Client: The target is an aminoglycoside adenylyltransferase domain-containing protein from Providencia: PAKCELMYGEWLRQSIEQGQLEGQVYDPEFTLMLAQAQQEAVSLWQSKEYQLPVVNEQQIKQAMLDSLPNLLSSLDSDERNVLLTLARMWKTMETGQFVTKDKAVDWVINRVPDELQPILIGAKMANLNGIPTDWIKKKIEIQKLAKFMELGVMNSFK

The starting minibinder is: MTREEILARAERLLARALRRYRIVEELIWVIPDTEVYVVMFVVEDPRGRRRDLITGIIVGEPF

In silico complex, binder last:
């Protein structure tokens, strides 16, 4: 089934390349997709060398911060994805590198309190194995973990 | 996903913009180990000016 798809209009390209994302249409998720693609994407089915627009470090960091409210609004309904995405965001804010969810957890696990580690490990293992998790009795711990990682993301914004 | 499926989705996402332009090139990238495709249409307006229209197609989880 189809999932969320991002869209770019011609007006946005100039803003991205000039570092000005204050236009009428600003989409932090598109900014982050483009930044990740610039680092990792592989050309398919073509021999020509074309370059994707450049997204700089400040644009990446601002897009991460701008994405937090919408992500966190889904915490109660999409706990695993929110936790794993927060880990990815924290790692990228600190290191500039985009990584997979499992590798982000490996980086974050030593940066959260011991009592919250099992929740994060559980999210990682459920994601890797495609197994649903039962979060019913863990709501407080999930909220504490999400808050801890949110602060990690925000504190990395300098 | 096949090239044709990816391009069809991207054309639908950019349908309004593409009505004003003629497509000259169709470029696709994938972010490895993900289901994220980046599509760039190199297009030409009626005055012959070239522009790049870029979209992403995320089949799995968005960032």
């Amino acid at each position: 089934p189809a999932k969320c798809e991002l869209m770019y209009g011609e007006w946005l390209r100039q803003s991205i390349e000039q570092g000005q994302l204050e236009g009428q249409v600003y989409d932090p998720e598109f900014t982050l997709m483009l930044a990740q693609a610039q680092q990792e994407a592989v050309s398919l089915w073509q021999s020509k060398e074309y370059q994707l627009p450049v997204v700089n470090e400040q644009q990446i960091k601002q897009a991460m911060l701008d994405s937090l409210p919408n992500l966190l609004s889904s915490l109660d309904s999409d706990e695993r994805n929110v936790l794993l995405t927060l880990a990815r965001m924290w790692k990228t804010m600190e290191t500039g590198q985009f990584v997979t969810k499992d590798k982000a957890v490996d980086w974050v696990i030593n940066r959260v309190p011991d009592e919250l580690q099992p929740i994060l490990i559980g999210a990682k293992m459920a994601n890797l194995n495609g197994i649903p998790t039962d979060w019913i009795k863990k709501k407080i711990e999930i909220q504490k973990l999400a808050k801890f990682m949110e602060l990690g993301v925000m504190n990395s914004f300098k | 996903m096949t090239r044709e499926e990816i391009l069809a989705r991207a054309e639908r996402l950019l349908a309004r913009a593409l009505r004003r332009y003629r497509i000259v090139e169709e470029l696709i990238w994938v972010i490895p180990d993900t289901e994220v495709y980046v599509v760039m249409f190199v297009v030409e307006d009626p005055r012959g000016r070239r522009r790049d229209l870029i979209t992403g197609i995320i089949v799995g989880e968005p960032f």

Consultant: Every structure and binding effect here is computed, not measured.

Client: In the first trial, does I54S bind better or worse than the start?

Consultant: Worse; predicted binding drops. In the binder's third strand, I54 rests against target Y8, F30 and P53. Serine loses that packing, its backbone pairs with target L6 instead of Y8, and the binder shifts. This patch probably needs a larger hydrophobic side chain.

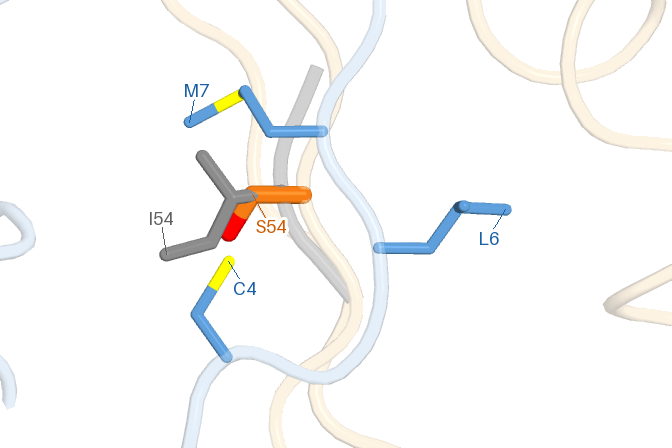
I54S near target C4, L6 and M7, with the old binder overlaid on the new pose (old side chain gray, new orange, target blue). Here and below, any dashes link polar atoms that lie close in one sampled model; only those that persist from model to model count as bonds in the text.

Client: Is R51Q an improvement on the running best?

Consultant: No, it is predicted to be roughly equal. This third-strand arginine only grazes target E10, so little seems lost. Glutamine meets target E5, without evident benefit.

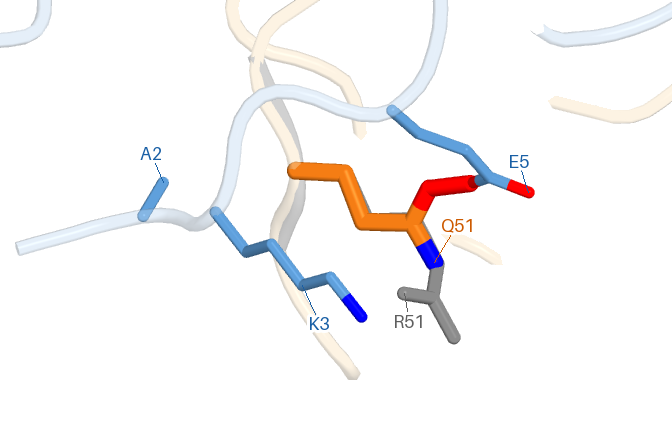
R51Q near target A2, K3 and E5, overlaid on the new pose.

Client: Does R9K lose or gain affinity?

Consultant: It loses much of its predicted affinity, with no reliable binding pose. Binder R9, in the helix, has no steady target contact, so contacts don't explain this.

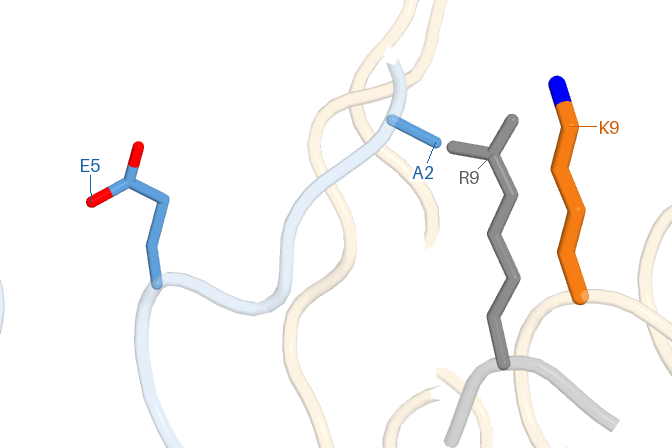
R9K near target A2 and E5.

Client: Would L13E+I28D+R51Q+E61A bind better or worse?

Consultant: Far worse in the prediction, which cannot place the binder confidently. Binder L13, R51 and E61 only brush the target, but first-strand I28 lies against target L44 and W45. A charge on that hydrophobic surface is a plausible culprit, though it isn't isolated here.

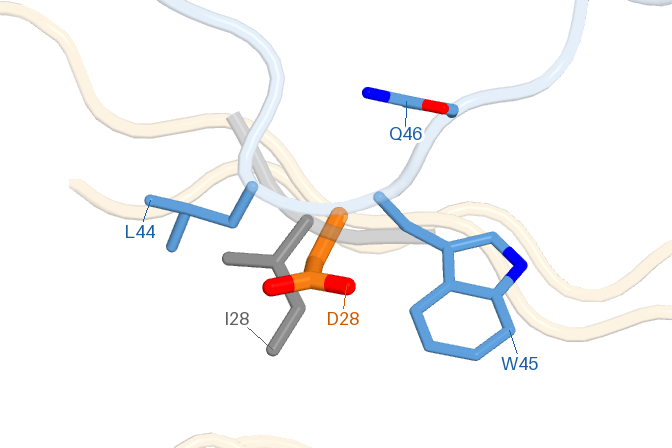
I28D beside target L44, W45 and Q46.

Client: Is P62E an improvement?

Consultant: No, modelled binding is about equal, although the pose moves. This loop position stays peripheral, skimming target E29 before and K101 after.

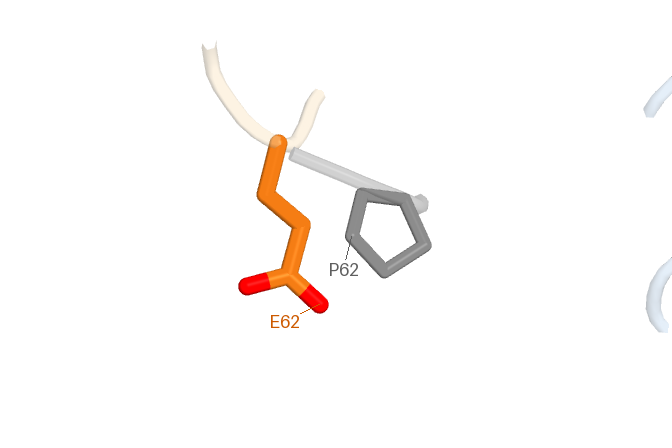
P62E overlaid on the new pose, with no target residue close enough to draw.

Client: Does R3K+L13R+V30E+F63A lose or gain affinity?

Consultant: Neither, as predicted. In a shifted pose, the binder's helical K3 still meets target W45, first-strand E30 keeps target V42 and L44, and position 13 has no steady partner. Loop residue F63 gives up target L32, M64, M89 and F98, so that packing may be dispensable, unless the other replacements compensate.

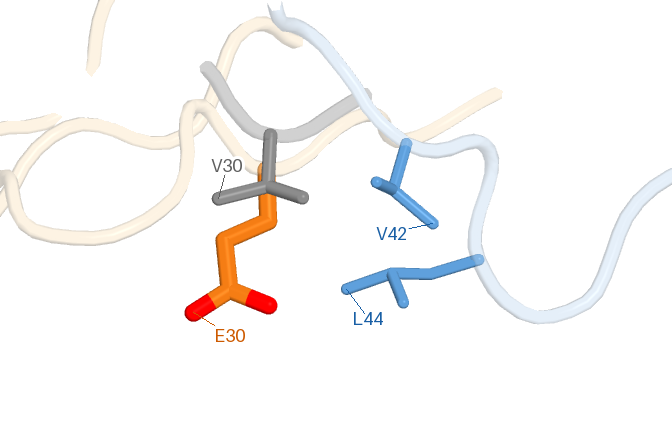
V30E beside target V42 and L44.

Client: If I order G60L, should I expect better or worse binding?

Consultant: Far worse; predicted binding drops, and no dependable pose emerges. Binder G60 has no lasting target contact to explain it. The loop may need glycine's flexibility.

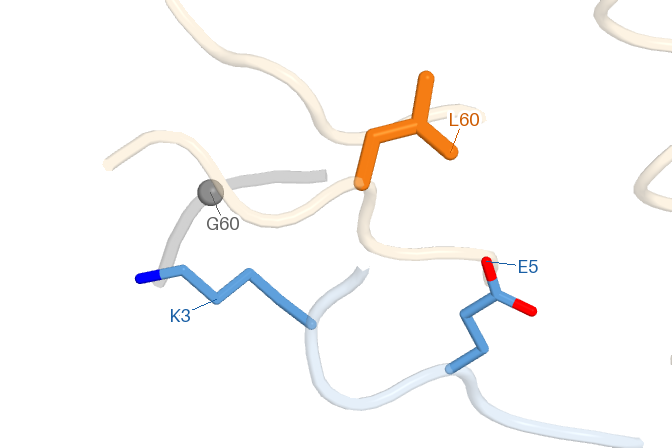
G60L overlaid on the earlier pose, near target K3 and E5.

Client: Does I28N improve on the running best?

Consultant: No, it is a large predicted step backward. Asparagine still touches target L44 and W45 and pairs with the L44 backbone, but loses the hydrogen bond to target Q46. Binder E25 and Y37 also release target K48 and L44, respectively. A polar side chain seems a poor anchor here.

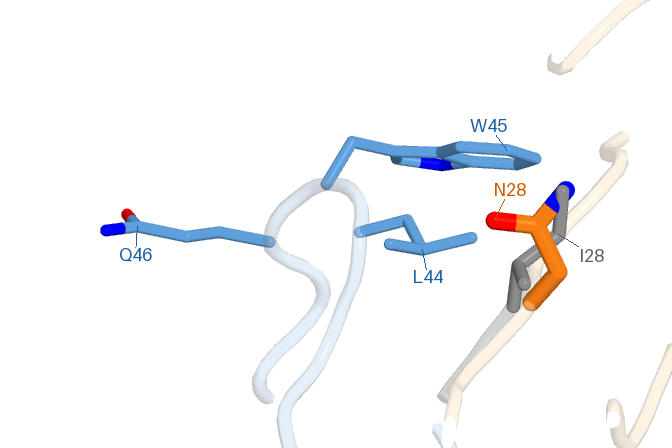
I28N beside target L44, W45 and Q46.

Client: Does I31Q lose or gain affinity?

Consultant: It loses heavily in the prediction, leaving the pose uncertain. At the end of the first strand, I31 leans on the target helix at Q36 and A37. Flexible, polar glutamine may fit there less snugly.

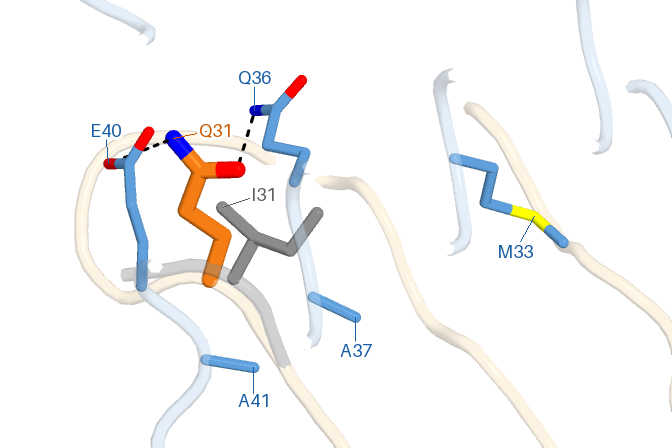
I31Q near target Q36, A37 and E40.

Client: Does T34E bind better or worse?

Consultant: Better; predicted binding improves, making this the running best. The loop threonine has no steady partner, whereas glutamate hydrogen-bonds to target Q36 and forms a salt bridge with target R88. Its reach and negative charge likely make the difference.

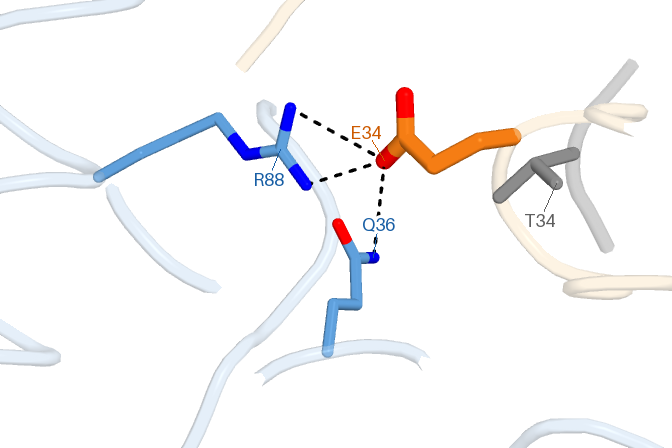
T34E beside target Q36 and R88.

Client: Is adding V30A an improvement?

Consultant: No, a predicted step backward. Alanine keeps the backbone pairing with target V42 and contact with L44, but binder D33 and I54 lose target E40 and L52, respectively. Since glutamate is tolerated here in combination, alanine may simply be too small.

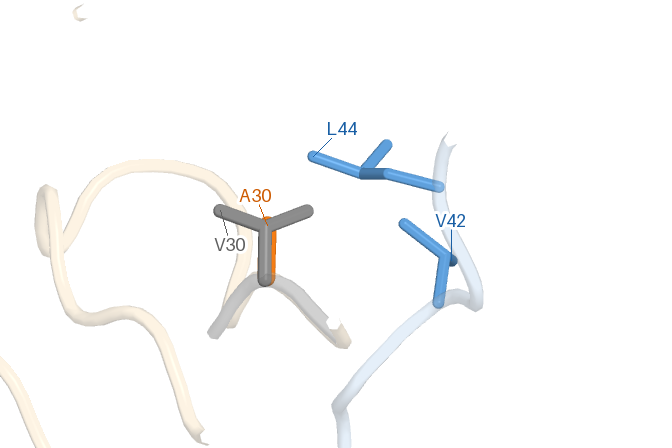
V30A beside target V42 and L44.

Client: Does R3F+E25S+L27G+D52K lose or gain affinity?

Consultant: It gains predicted affinity and becomes the running best. Binder F3 covers target L44 as well as W45, a surface suited to an aromatic ring. In the first strand, S25 swaps a salt bridge with target K48 for a hydrogen bond to its backbone, while G27 gives up leucine's packing against target Q46 and Y50.

In the third strand, K52 replaces an unengaged aspartate, lying against target E5 and P53 and bonding to the backbones of target L6 and Q51. The pose shifts, bringing binder L13 and L14 onto target R13 and Y8. No single replacement can take the credit.

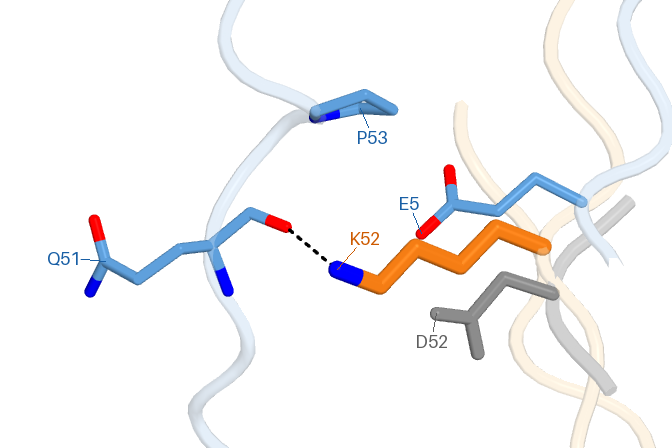
D52K beside target E5, Q51 and P53.

Client: Would L13I bind better or worse?

Consultant: Neither; the prediction is about the same. This helix position trades target R13 for G9, and binder R9 loses its salt bridge with target E10, apparently at little cost. Leucine stays.

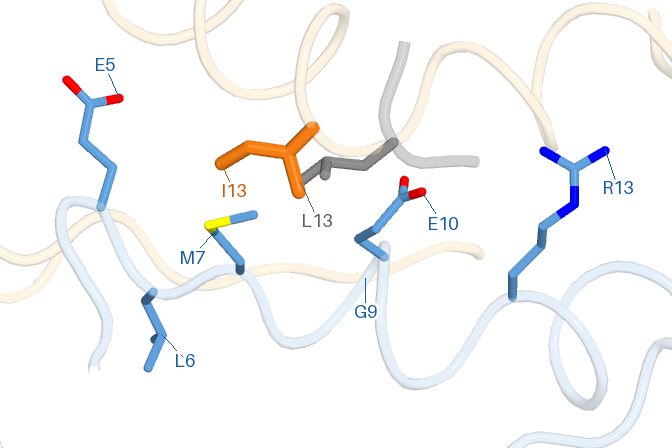
L13I near target G9, E10 and R13.

Client: Is W29F+Y37D+I54K+G56F an improvement?

Consultant: No, a large step backward in modelled binding, with a shifted pose. Across the binder's strands, F29 loses target A41, D37 loses target L44, and K54 abandons target Y8, F30 and P53 for a salt bridge with E5. Binder F56 picks up target L6. Lost hydrophobic packing may outweigh the gains, but the replacements' effects can't be separated.

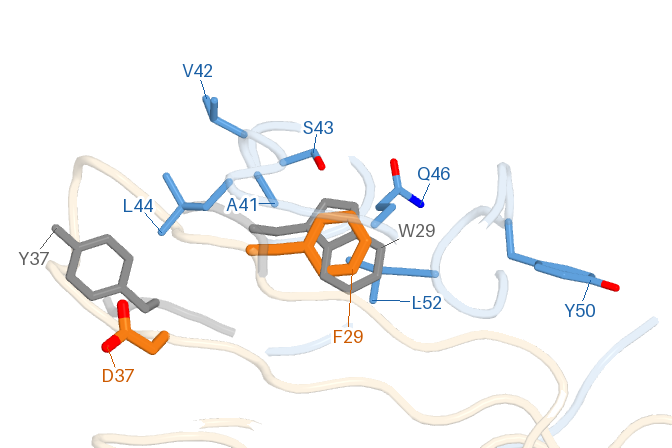
W29F+Y37D near target A41, L44, Y50 and L52.

Client: Does L13R+A17P+I31Y+E34G lose or gain affinity?

Consultant: It loses a great deal of predicted affinity. Binder G34 forfeits the links to target Q36 and R88, and position 13 leaves target R13. Binder P17 reaches target I16 but may distort its own helix, while Y31 keeps target Q36 and A37 and bonds to the M33 backbone. Any of these could contribute.

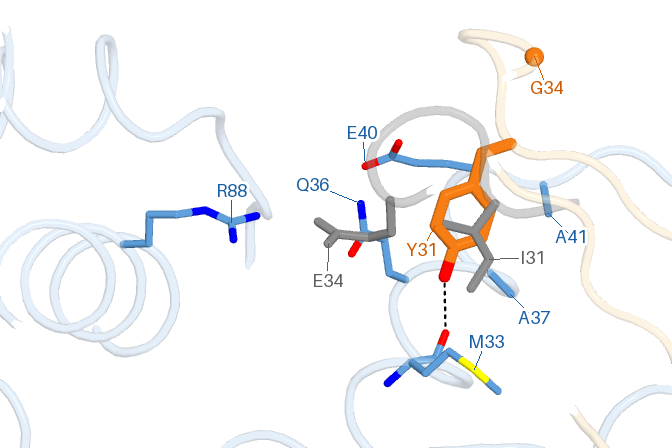
I31Y+E34G near target M33, Q36, A37 and R88.

Client: Does F3R+I28P+W29E+I54S bind better or worse?

Consultant: Far worse by prediction, with no trustworthy pose. It removes hydrophobic side chains that cover target L44, W45, L52 and F30. Proline also lacks the backbone NH used in strand pairing, which may compound the damage.

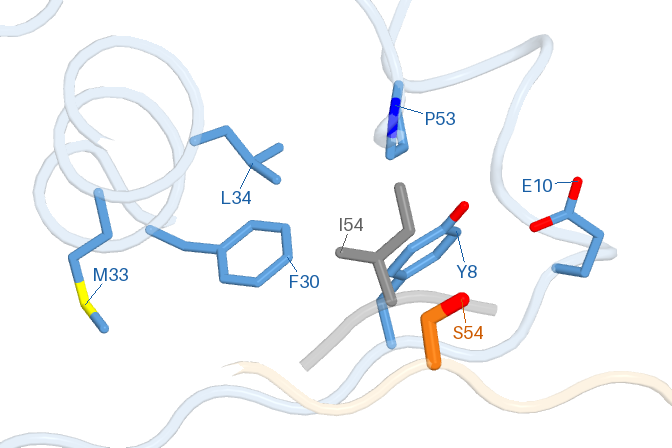
I54S near target Y8, F30 and P53.

Client: Which design is best overall?

Consultant: The one carrying R3F+E25S+L27G+T34E+D52K, predicted to bind far better than the start, with a confidently modelled interface: MTFEEILARAERLLARALRRYRIVSEGIWVIPDEEVYVVMFVVEDPRGRRRKLITGIIVGEPF

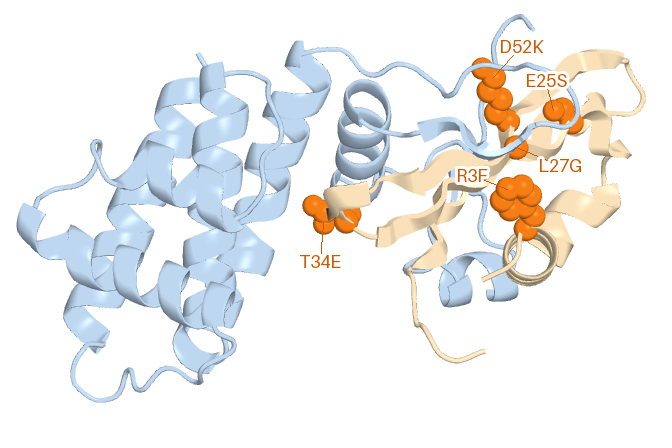
The final complex, with the target pale blue, the binder pale orange and changed side chains as orange spheres.

Client: What does this target want from a binder?

Consultant: The predictions favor backbone pairing along two target strands, supported by hydrophobic side chains. Binder I28 and V30 pair with the target's V42 to W45 stretch, with aromatic W29 between them and I31 against the neighboring target helix. Binder K52 and I54 pair with target L6 and Y8, and I54 also covers target F30 and P53.

They also favor glutamate at binder position 34, reaching target Q36 and R88, the only gain traced to one replacement. Binder F3, S25, G27 and K52 are favored as a group.

They argue against polar side chains at binder positions 28, 31 and 54, and against shrinking V30 to alanine. Keep binder R9 and G60 too: R9K and G60L sharply lower predicted binding, though neither position has a steady target contact at the start.